Interface mutations in a minibinder against a DUF167 domain protein

The target was a DUF167 domain protein from Hypocreales, with the sequence: MASPASAAVRFLAASKKAPQGVLQLRLHVKPGASRNREGIQAVTEDAIELCVAAQAKDGEANQAVIEVLSEVLDIPKSKLVLAQGARSRDKTVVVQDFKGDGALYANTVLELLHKASSAAS

The starting binder had the sequence: SSRERVARLLREFRGLLEEYSEEEALVLHASMVHRESPGNPELQRLLEGAREARNAEEVIRAAQELIQ

The two are predicted to dock like this:
């Protein structure tokens, strides 16, 4: 079987130790972009390419990333967790506490990200 | 107590390593700490370390330091 549509958006299935799964988002973040370029620039096989206007210092870029994702995906910030890469351009954000089937939700999120990247072009 | 919560989260992290890859366990651990961190400065510090941990050993060491 071919690889999933994108490794950038992956459902981590539930188990006894994690009774609700999470949706993993792999990001490549470009800080310090002009304000009119802020947002989802592309969705590649490996990463969501995202620009933020905030500078890469003291968590400013991290906060901006969460705000962009919350707006694009229509997900409350409380459900978005910066899980890895606080001081790296390569970041992992997870979506927690979502409803319904995780694999189907991953497809919905991927579609929203692609739509957002098309609107930016 | 915050010490007891950190100890529990560490035990849960060790359990994650039995069922998930190391990378997945790191991500899930951060998610679980985040859920308990509002209003708790010690768990907020634990979360900051978890986001930067590159492997399981770093997660374990950071948690043990907070327990002591």
């Amino acid at each position: 079987m071919a690889s999933p549509a994108s490794a950038a958006v992956r459902f981590l299935a539930a188990s006894k130790k994690a009774p609700q799964g999470v949706l993993q988002l792999r990001l490549h973040v470009k800080p310090g972009a002009s304000r009119n370029r802020e947002g989802i620039q592309a969705v590649t096989e490996d990463a969501i390419e995202l620009c933020v206007a905030a500078q890469a210092k003291d968590g400013e870029a991290n906060q901006a990333v969460i705000e962009v994702l919350s707006e694009v995906l229509d997900i409350p910030k409380s459900k978005l967790v910066l899980a890895q890469g606080a001081r790296s351009r390569d970041k992992t954000v997870v979506v927690q506490d979502f409803k319904g089937d995780g694999a189907l939700y991953a497809n919905t999120v991927l579609e929203l990200l692609h739509k957002a990247s098309s609107a930016a072009s | 107590s915050s010490r007891e919560r950190v100890a529990r989260l560490l035990r849960e992290f060790r359990g994650l390593l039995e069922e998930y890859s190391e990378e997945e366990a790191l991500v899930l651990h951060a998610s679980m700490v985040h859920r308990e961190s509002p209003g708790n400065p010690e768990l907020q510090r634990l979360l900051e370390g978890a986001r930067e941990a590159r492997n399981a050993e770093e997660v374990i060491r950071a948690a043990q330091e907070l327990i002591q």

All structures and binding outcomes described here were predicted by computation, and none was measured.

The first round introduced E19Q/E52A, and the predicted hold on the target was firmer than that of the starting design. In the binder's first helix, Gln19 still lay against target Lys17 but lost the hydrogen bond to Ser15. In its third helix, Ala52 gave up a salt bridge to target Arg87. These losses did not explain the improvement. Both mutations were carried forward.

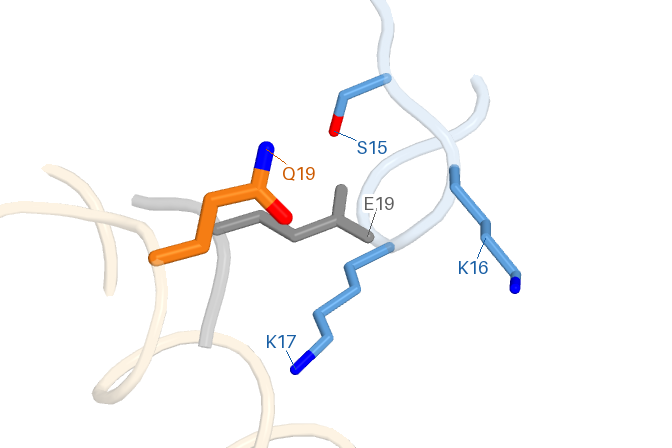
E19Q beside target Ser15, Lys16 and Lys17, with the old side chain in gray, the new one in orange and target residues in blue. Here and below, any dashes link polar atoms that lie close in one sampled model; some don't hold up in repeat predictions, and the text doesn't count them.

In the second round, E18H/A52E was predicted to reduce affinity compared with the best design so far. His18, in the binder's first helix, lost the glutamate's salt bridge to target Lys17, while the restored Glu52 did not recover its bridge to target Arg87. Losing one charge pair without gaining another may have accounted for the decline.

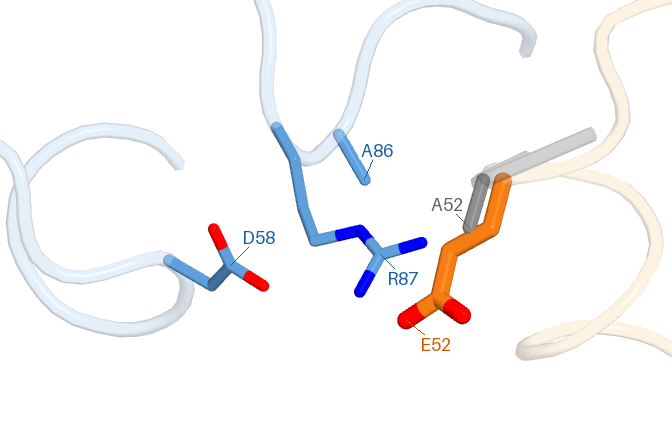
A52E with target Asp58, Ala86 and Arg87.

Predicted binding after H34W/R35H, in the third round, was greatly reduced. In the binder's second helix, Trp34 still touched target Val81 but no longer hydrogen-bonded to Gln96. Binder His35 bonded to that glutamine instead, but lacked the arginine's contacts with target Gln20 and Asp97, probably because histidine is shorter and mostly uncharged.

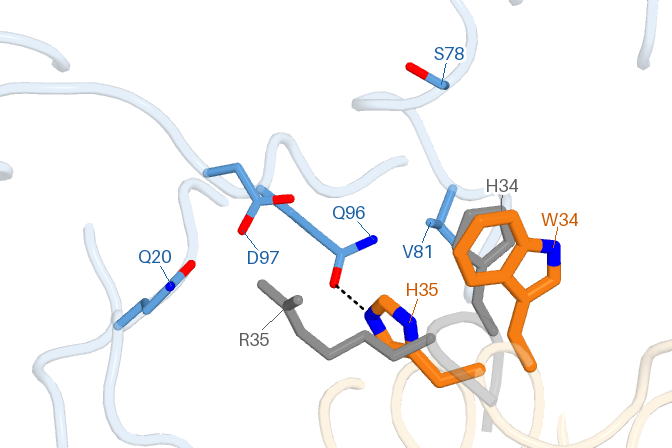
H34W/R35H with target Gln20, Ser78, Val81, Gln96 and Asp97.

For G15D/L26R, in the fourth round, the prediction was essentially no change in binding. Asp15, in the binder's first helix, lost the glycine's backbone hydrogen bond to target Lys17. In the second helix, Arg26 rested against target Gln84 as leucine had, and binder Val27 gained contacts with target Leu12 and Gln24. Gains and losses may have balanced, and neither mutation was kept.

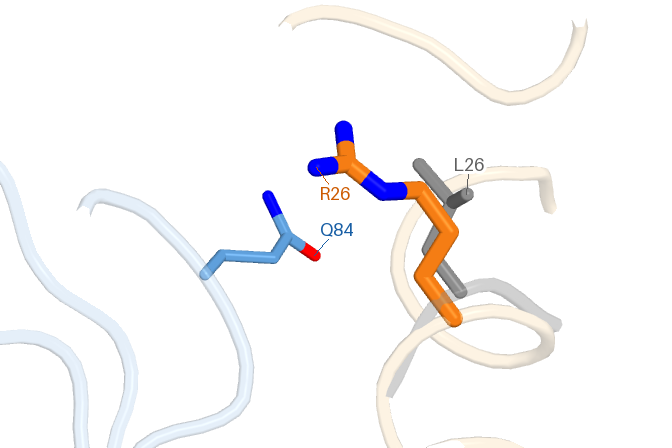
L26R beside target Gln84.

The fifth round tested E23G/R35H, whose modelled hold was far looser than that of the best design so far. Glu23, in the binder's second helix, had made a hydrogen bond to target Gln24 and a salt bridge to Arg26, and glycine supplied neither. Binder His35 only grazed target Gln96 and Asp97. The loss of charge pairing at both ends of the helix was a plausible cause.

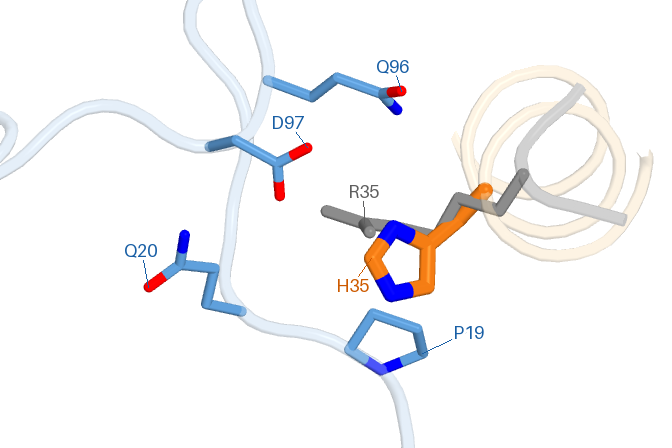
R35H with target Pro19, Gln20, Gln96 and Asp97.

In the sixth round, M32D/A53K was predicted to reduce affinity sharply. Binder Met32, in the second helix, and Ala53, in a loop, had only brushed target Lys17 and Gln84, respectively. The variant could not be placed reliably on the target, so contacts offered no explanation, although aspartate is a poor helix former and might have disturbed the binder itself.

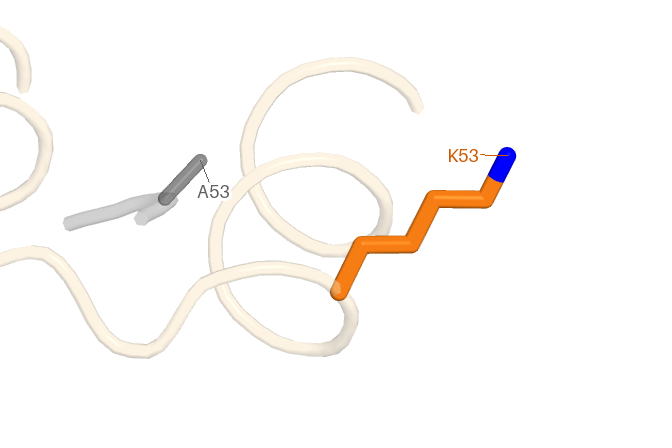
A53K, with the variant laid onto the earlier design's pose and no target residue near enough to draw.

After E23K/V27I, in the seventh round, computed binding was much weaker. Binder Lys23 made no lasting contact, and its positive charge presumably suited target Arg26 poorly. One helical turn along, Ile27 retained the valine's packing against target Ala83 and Thr92 but not Val94. Either change could have contributed.

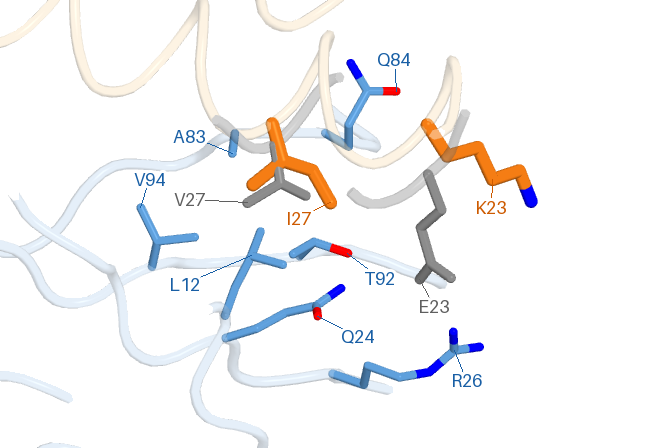
E23K/V27I with target Leu12, Gln24, Arg26, Ala83, Gln84, Thr92 and Val94.

The prediction for L16R/R51K, in the eighth round, was a loss of affinity. In the binder's first helix, Arg16 abandoned the leucine's packing against target Lys17, perhaps through charge repulsion. In the third helix, Lys51 no longer packed against target Ala86, but it preserved the contact with Leu82 and the backbone hydrogen bonds to Gly85 and Ala86.

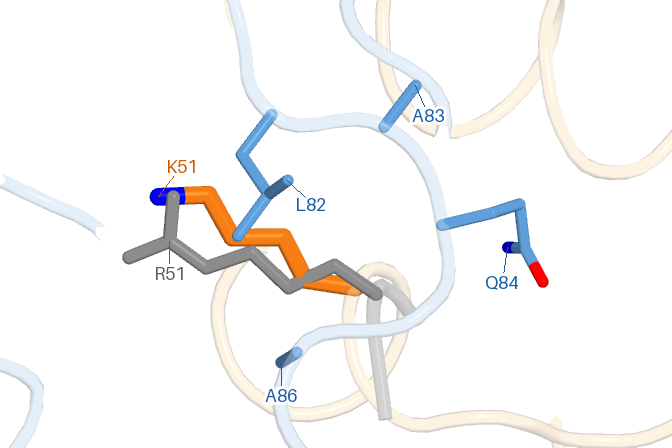
R51K with target Leu82, Ala83, Gln84 and Ala86.

Judged against the best design so far, the ninth round's G15S/R35S variant had a looser predicted hold. Binder Ser15 lost the backbone bond to target Lys17, while binder Ser35 bonded to target Gln96 in place of Gln20 and Asp97. Because losing the same backbone bond had been tolerated in the fourth round, removal of the long, charged arginine seemed the likelier cause.

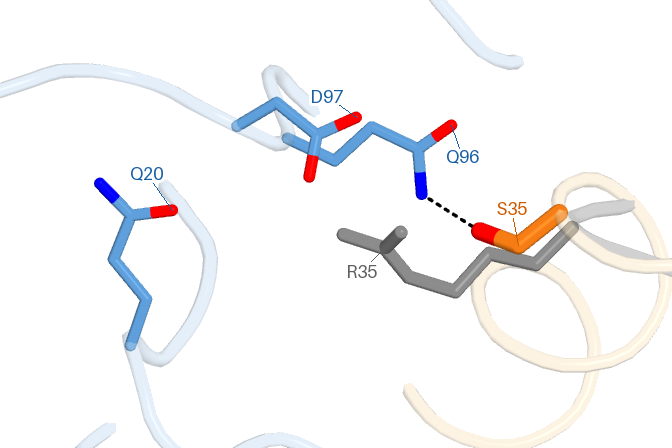
R35S with target Gln20, Gln96 and Asp97.

In the tenth round, L16I/H34S was expected to lower affinity. Binder Ile16 maintained the packing against target Lys17. Binder Ser34 still touched target Val81 but, like tryptophan before it, made no hydrogen bond to Gln96. This suggested that histidine had a useful combination of reach and polarity.

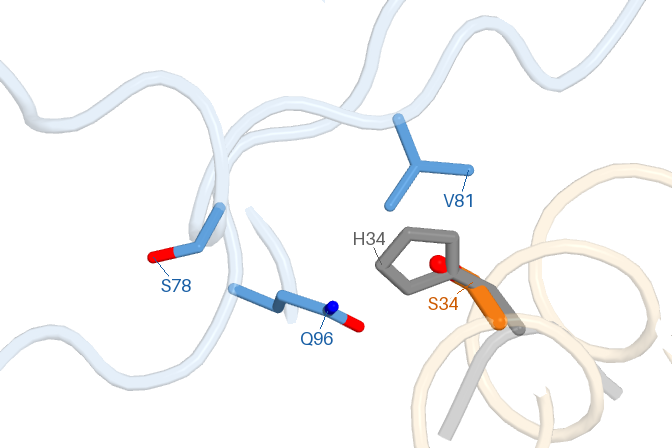
H34S with target Ser78, Val81 and Gln96.

Modelled binding after H34W/A50L, in the eleventh round, fell steeply. Binder Trp34 spread across target Ser78, Val81 and Gln96, again without the hydrogen bond. In the binder's third helix, Leu50 lost the alanine's backbone bond to target Gln84. Binder Val27 also exchanged target Ala83 and Thr92 for Leu12 and Gln24, so the added bulk may have altered how the helices sat.

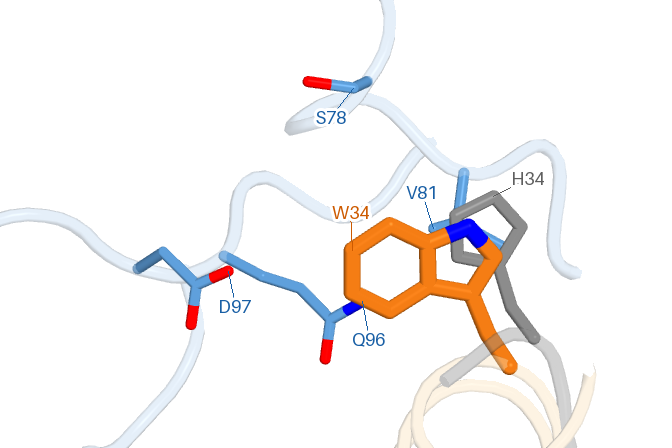
H34W with target Ser78, Val81, Gln96 and Asp97.

For E24R/L26E, in the twelfth round, the prediction was a large loss of binding. Glu24, in the binder's second helix, had paired with target Arg10 and lain against Leu12, while binder Leu26 had contacted target Gln84. No dependable bound arrangement emerged for the variant. Repulsion between the new arginine and target Arg10 was therefore only a possible explanation.

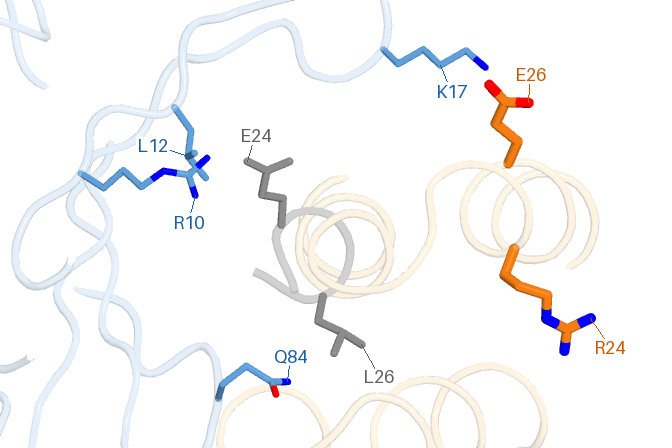
E24R/L26E laid onto the earlier design's pose, with target Arg10, Leu12, Lys17 and Gln84.

The thirteenth round introduced L16Y/M32S, and the computed hold was much looser than that of the best design so far. Binder Tyr16 met target Lys17 as leucine had, and binder Ser32 now packed there too, but the salt bridge from binder Glu18 to that lysine disappeared. The contacts did not readily explain so large a decline.

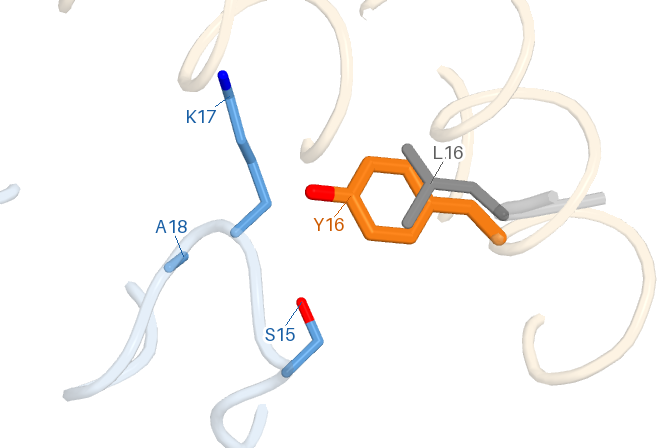
L16Y with target Ser15, Lys17 and Ala18.

In the fourteenth round, L28M/A52R was predicted to weaken affinity greatly. Leu28, in the binder's second helix, had contacted target Leu12 and Ala18, whereas methionine retained only Ala18. Binder Arg52 brought a positive charge close to target Arg87. Poorer hydrophobic packing and repulsion may both have played a part.

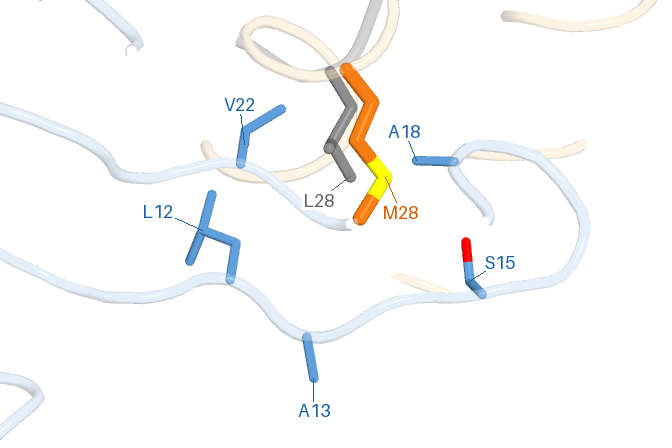
L28M with target Leu12, Ala13, Ser15, Ala18 and Val22.

Predicted binding after L28V/R35Y, in the fifteenth round, was much reduced. The smaller binder Val28 touched target Leu12 and Ala14 but left Ala18. Binder Tyr35 bonded to the backbone of target Asp97, without the arginine's salt bridge or its hydrogen bond to target Gln20. The binder also shifted and lost contacts with target Ser15 and Lys17, suggesting a wider disturbance of the fit.

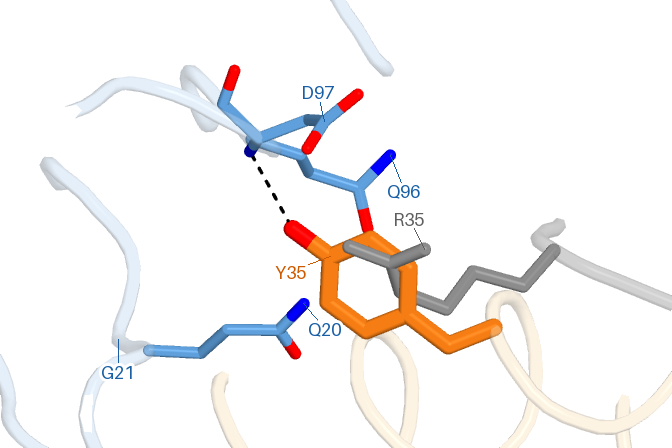
R35Y with target Gln20, Gly21, Gln96 and Asp97.

The prediction for L26F/R51A, in the sixteenth round, was a gain in affinity. Binder Phe26 lay against target Gln84, possibly offering a broader surface than leucine. Binder Ala51 kept the contact with target Leu82 and the backbone bonds to Gly85 and Ala86, which required no long side chain. Binder Val27 gained packing against target Leu12 and Gln24, although contacts with target Ser15, Lys17 and Ala18 were lost elsewhere. The two mutations could not be credited separately, and both were carried forward.

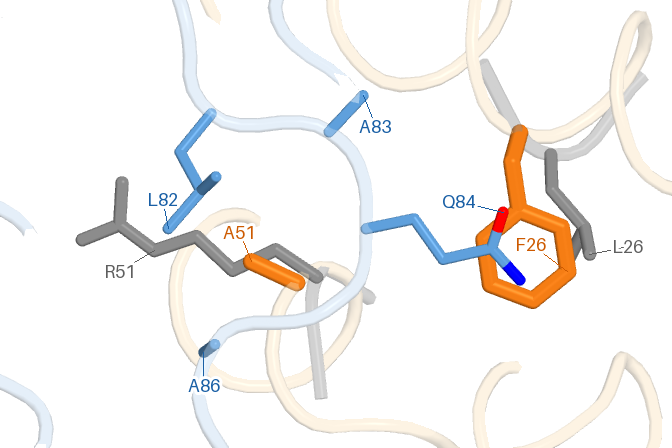
L26F/R51A with target Leu82, Ala83, Gln84 and Ala86.

Against this new best design so far, the seventeenth round's E23Y/A52M variant had a far looser predicted hold. Binder Tyr23 packed against target Gln24, Arg26, Gln84 and Thr92 and hydrogen-bonded to Arg26 and Thr92, but could not form the salt bridge. Binder Met52 touched target Arg87, as alanine by then did, while binder Ala51 lost target Leu82. The wider contact apparently did not compensate for these losses.

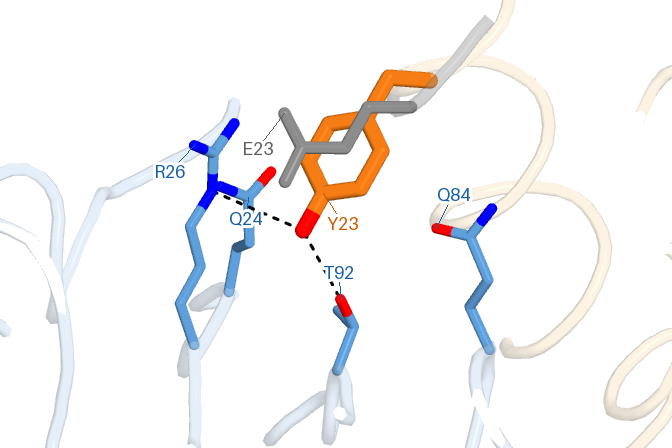
E23Y with target Gln24, Arg26, Gln84 and Thr92.

In the eighteenth round, Q19E/L28F was predicted to enhance affinity over the best design so far. In that design, binder Leu28 only skimmed target Val22, whereas phenylalanine packed against Leu12, Ala18 and Val22, plausibly filling this hydrophobic patch better. The restored binder Glu19 made little contact, but binder Gly15 and Glu18 regained their bonds to target Lys17, as did binder Tyr20 to target Ser15. Both mutations were kept, though their contributions were not separated.

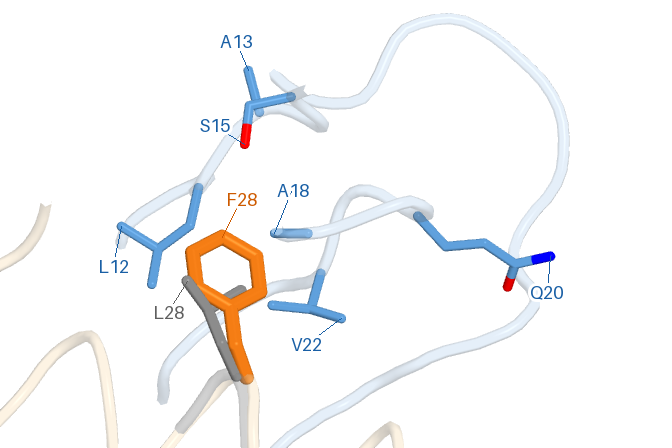
L28F with target Leu12, Ala13, Ser15, Ala18, Gln20 and Val22.

The best design overall carried L26F/L28F/R51A/E52A and was predicted to bind far better than the starting design, with a confidently modelled interface. Its sequence was: SSRERVARLLREFRGLLEEYSEEEAFVFHASMVHRESPGNPELQRLLEGAAAARNAEEVIRAAQELIQ

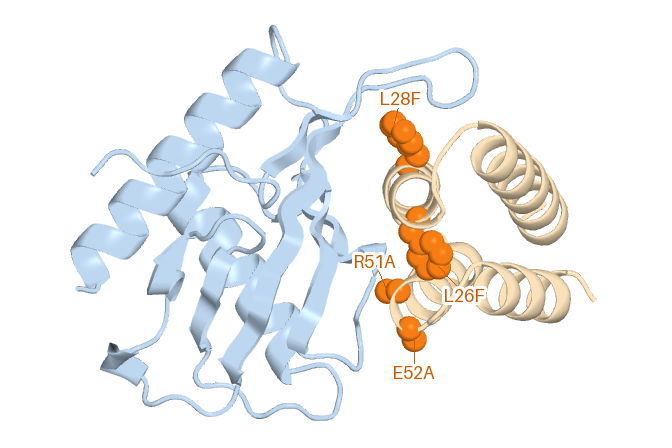
The whole final complex, with the target in pale blue, the binder in pale orange and side chains that differ from the start as orange spheres.

Because mutations were always paired, the preferences of single positions remained inferences. The predictions favored an interface carried by the binder's second helix, with a hydrophobic center: Phe26 against target Gln84, Val27 against target Leu12, Gln24 and Val94, and Phe28 against target Leu12, Ala18 and Val22. At one end of that helix, they favored acidic Glu23 and Glu24 opposite target Arg26 and Arg10. At the other, they favored His34 and Arg35, able to hydrogen-bond to target Gln96 and Gln20, respectively. The arginine's salt bridge to target Asp97 did not persist in the final design.

On the flanks, the predictions favored binder Leu16 and an acidic residue 18 beside target Lys17, and small residues at binder positions 51 and 52, where the backbone met target Gly85 and Ala86. Changes to avoid, on this evidence, were removing or reversing the charges at binder positions 23, 24 and 35, replacing His34, substituting a small polar residue for Met32, and adding bulk at position 50 or 52, particularly a positive charge near target Arg87.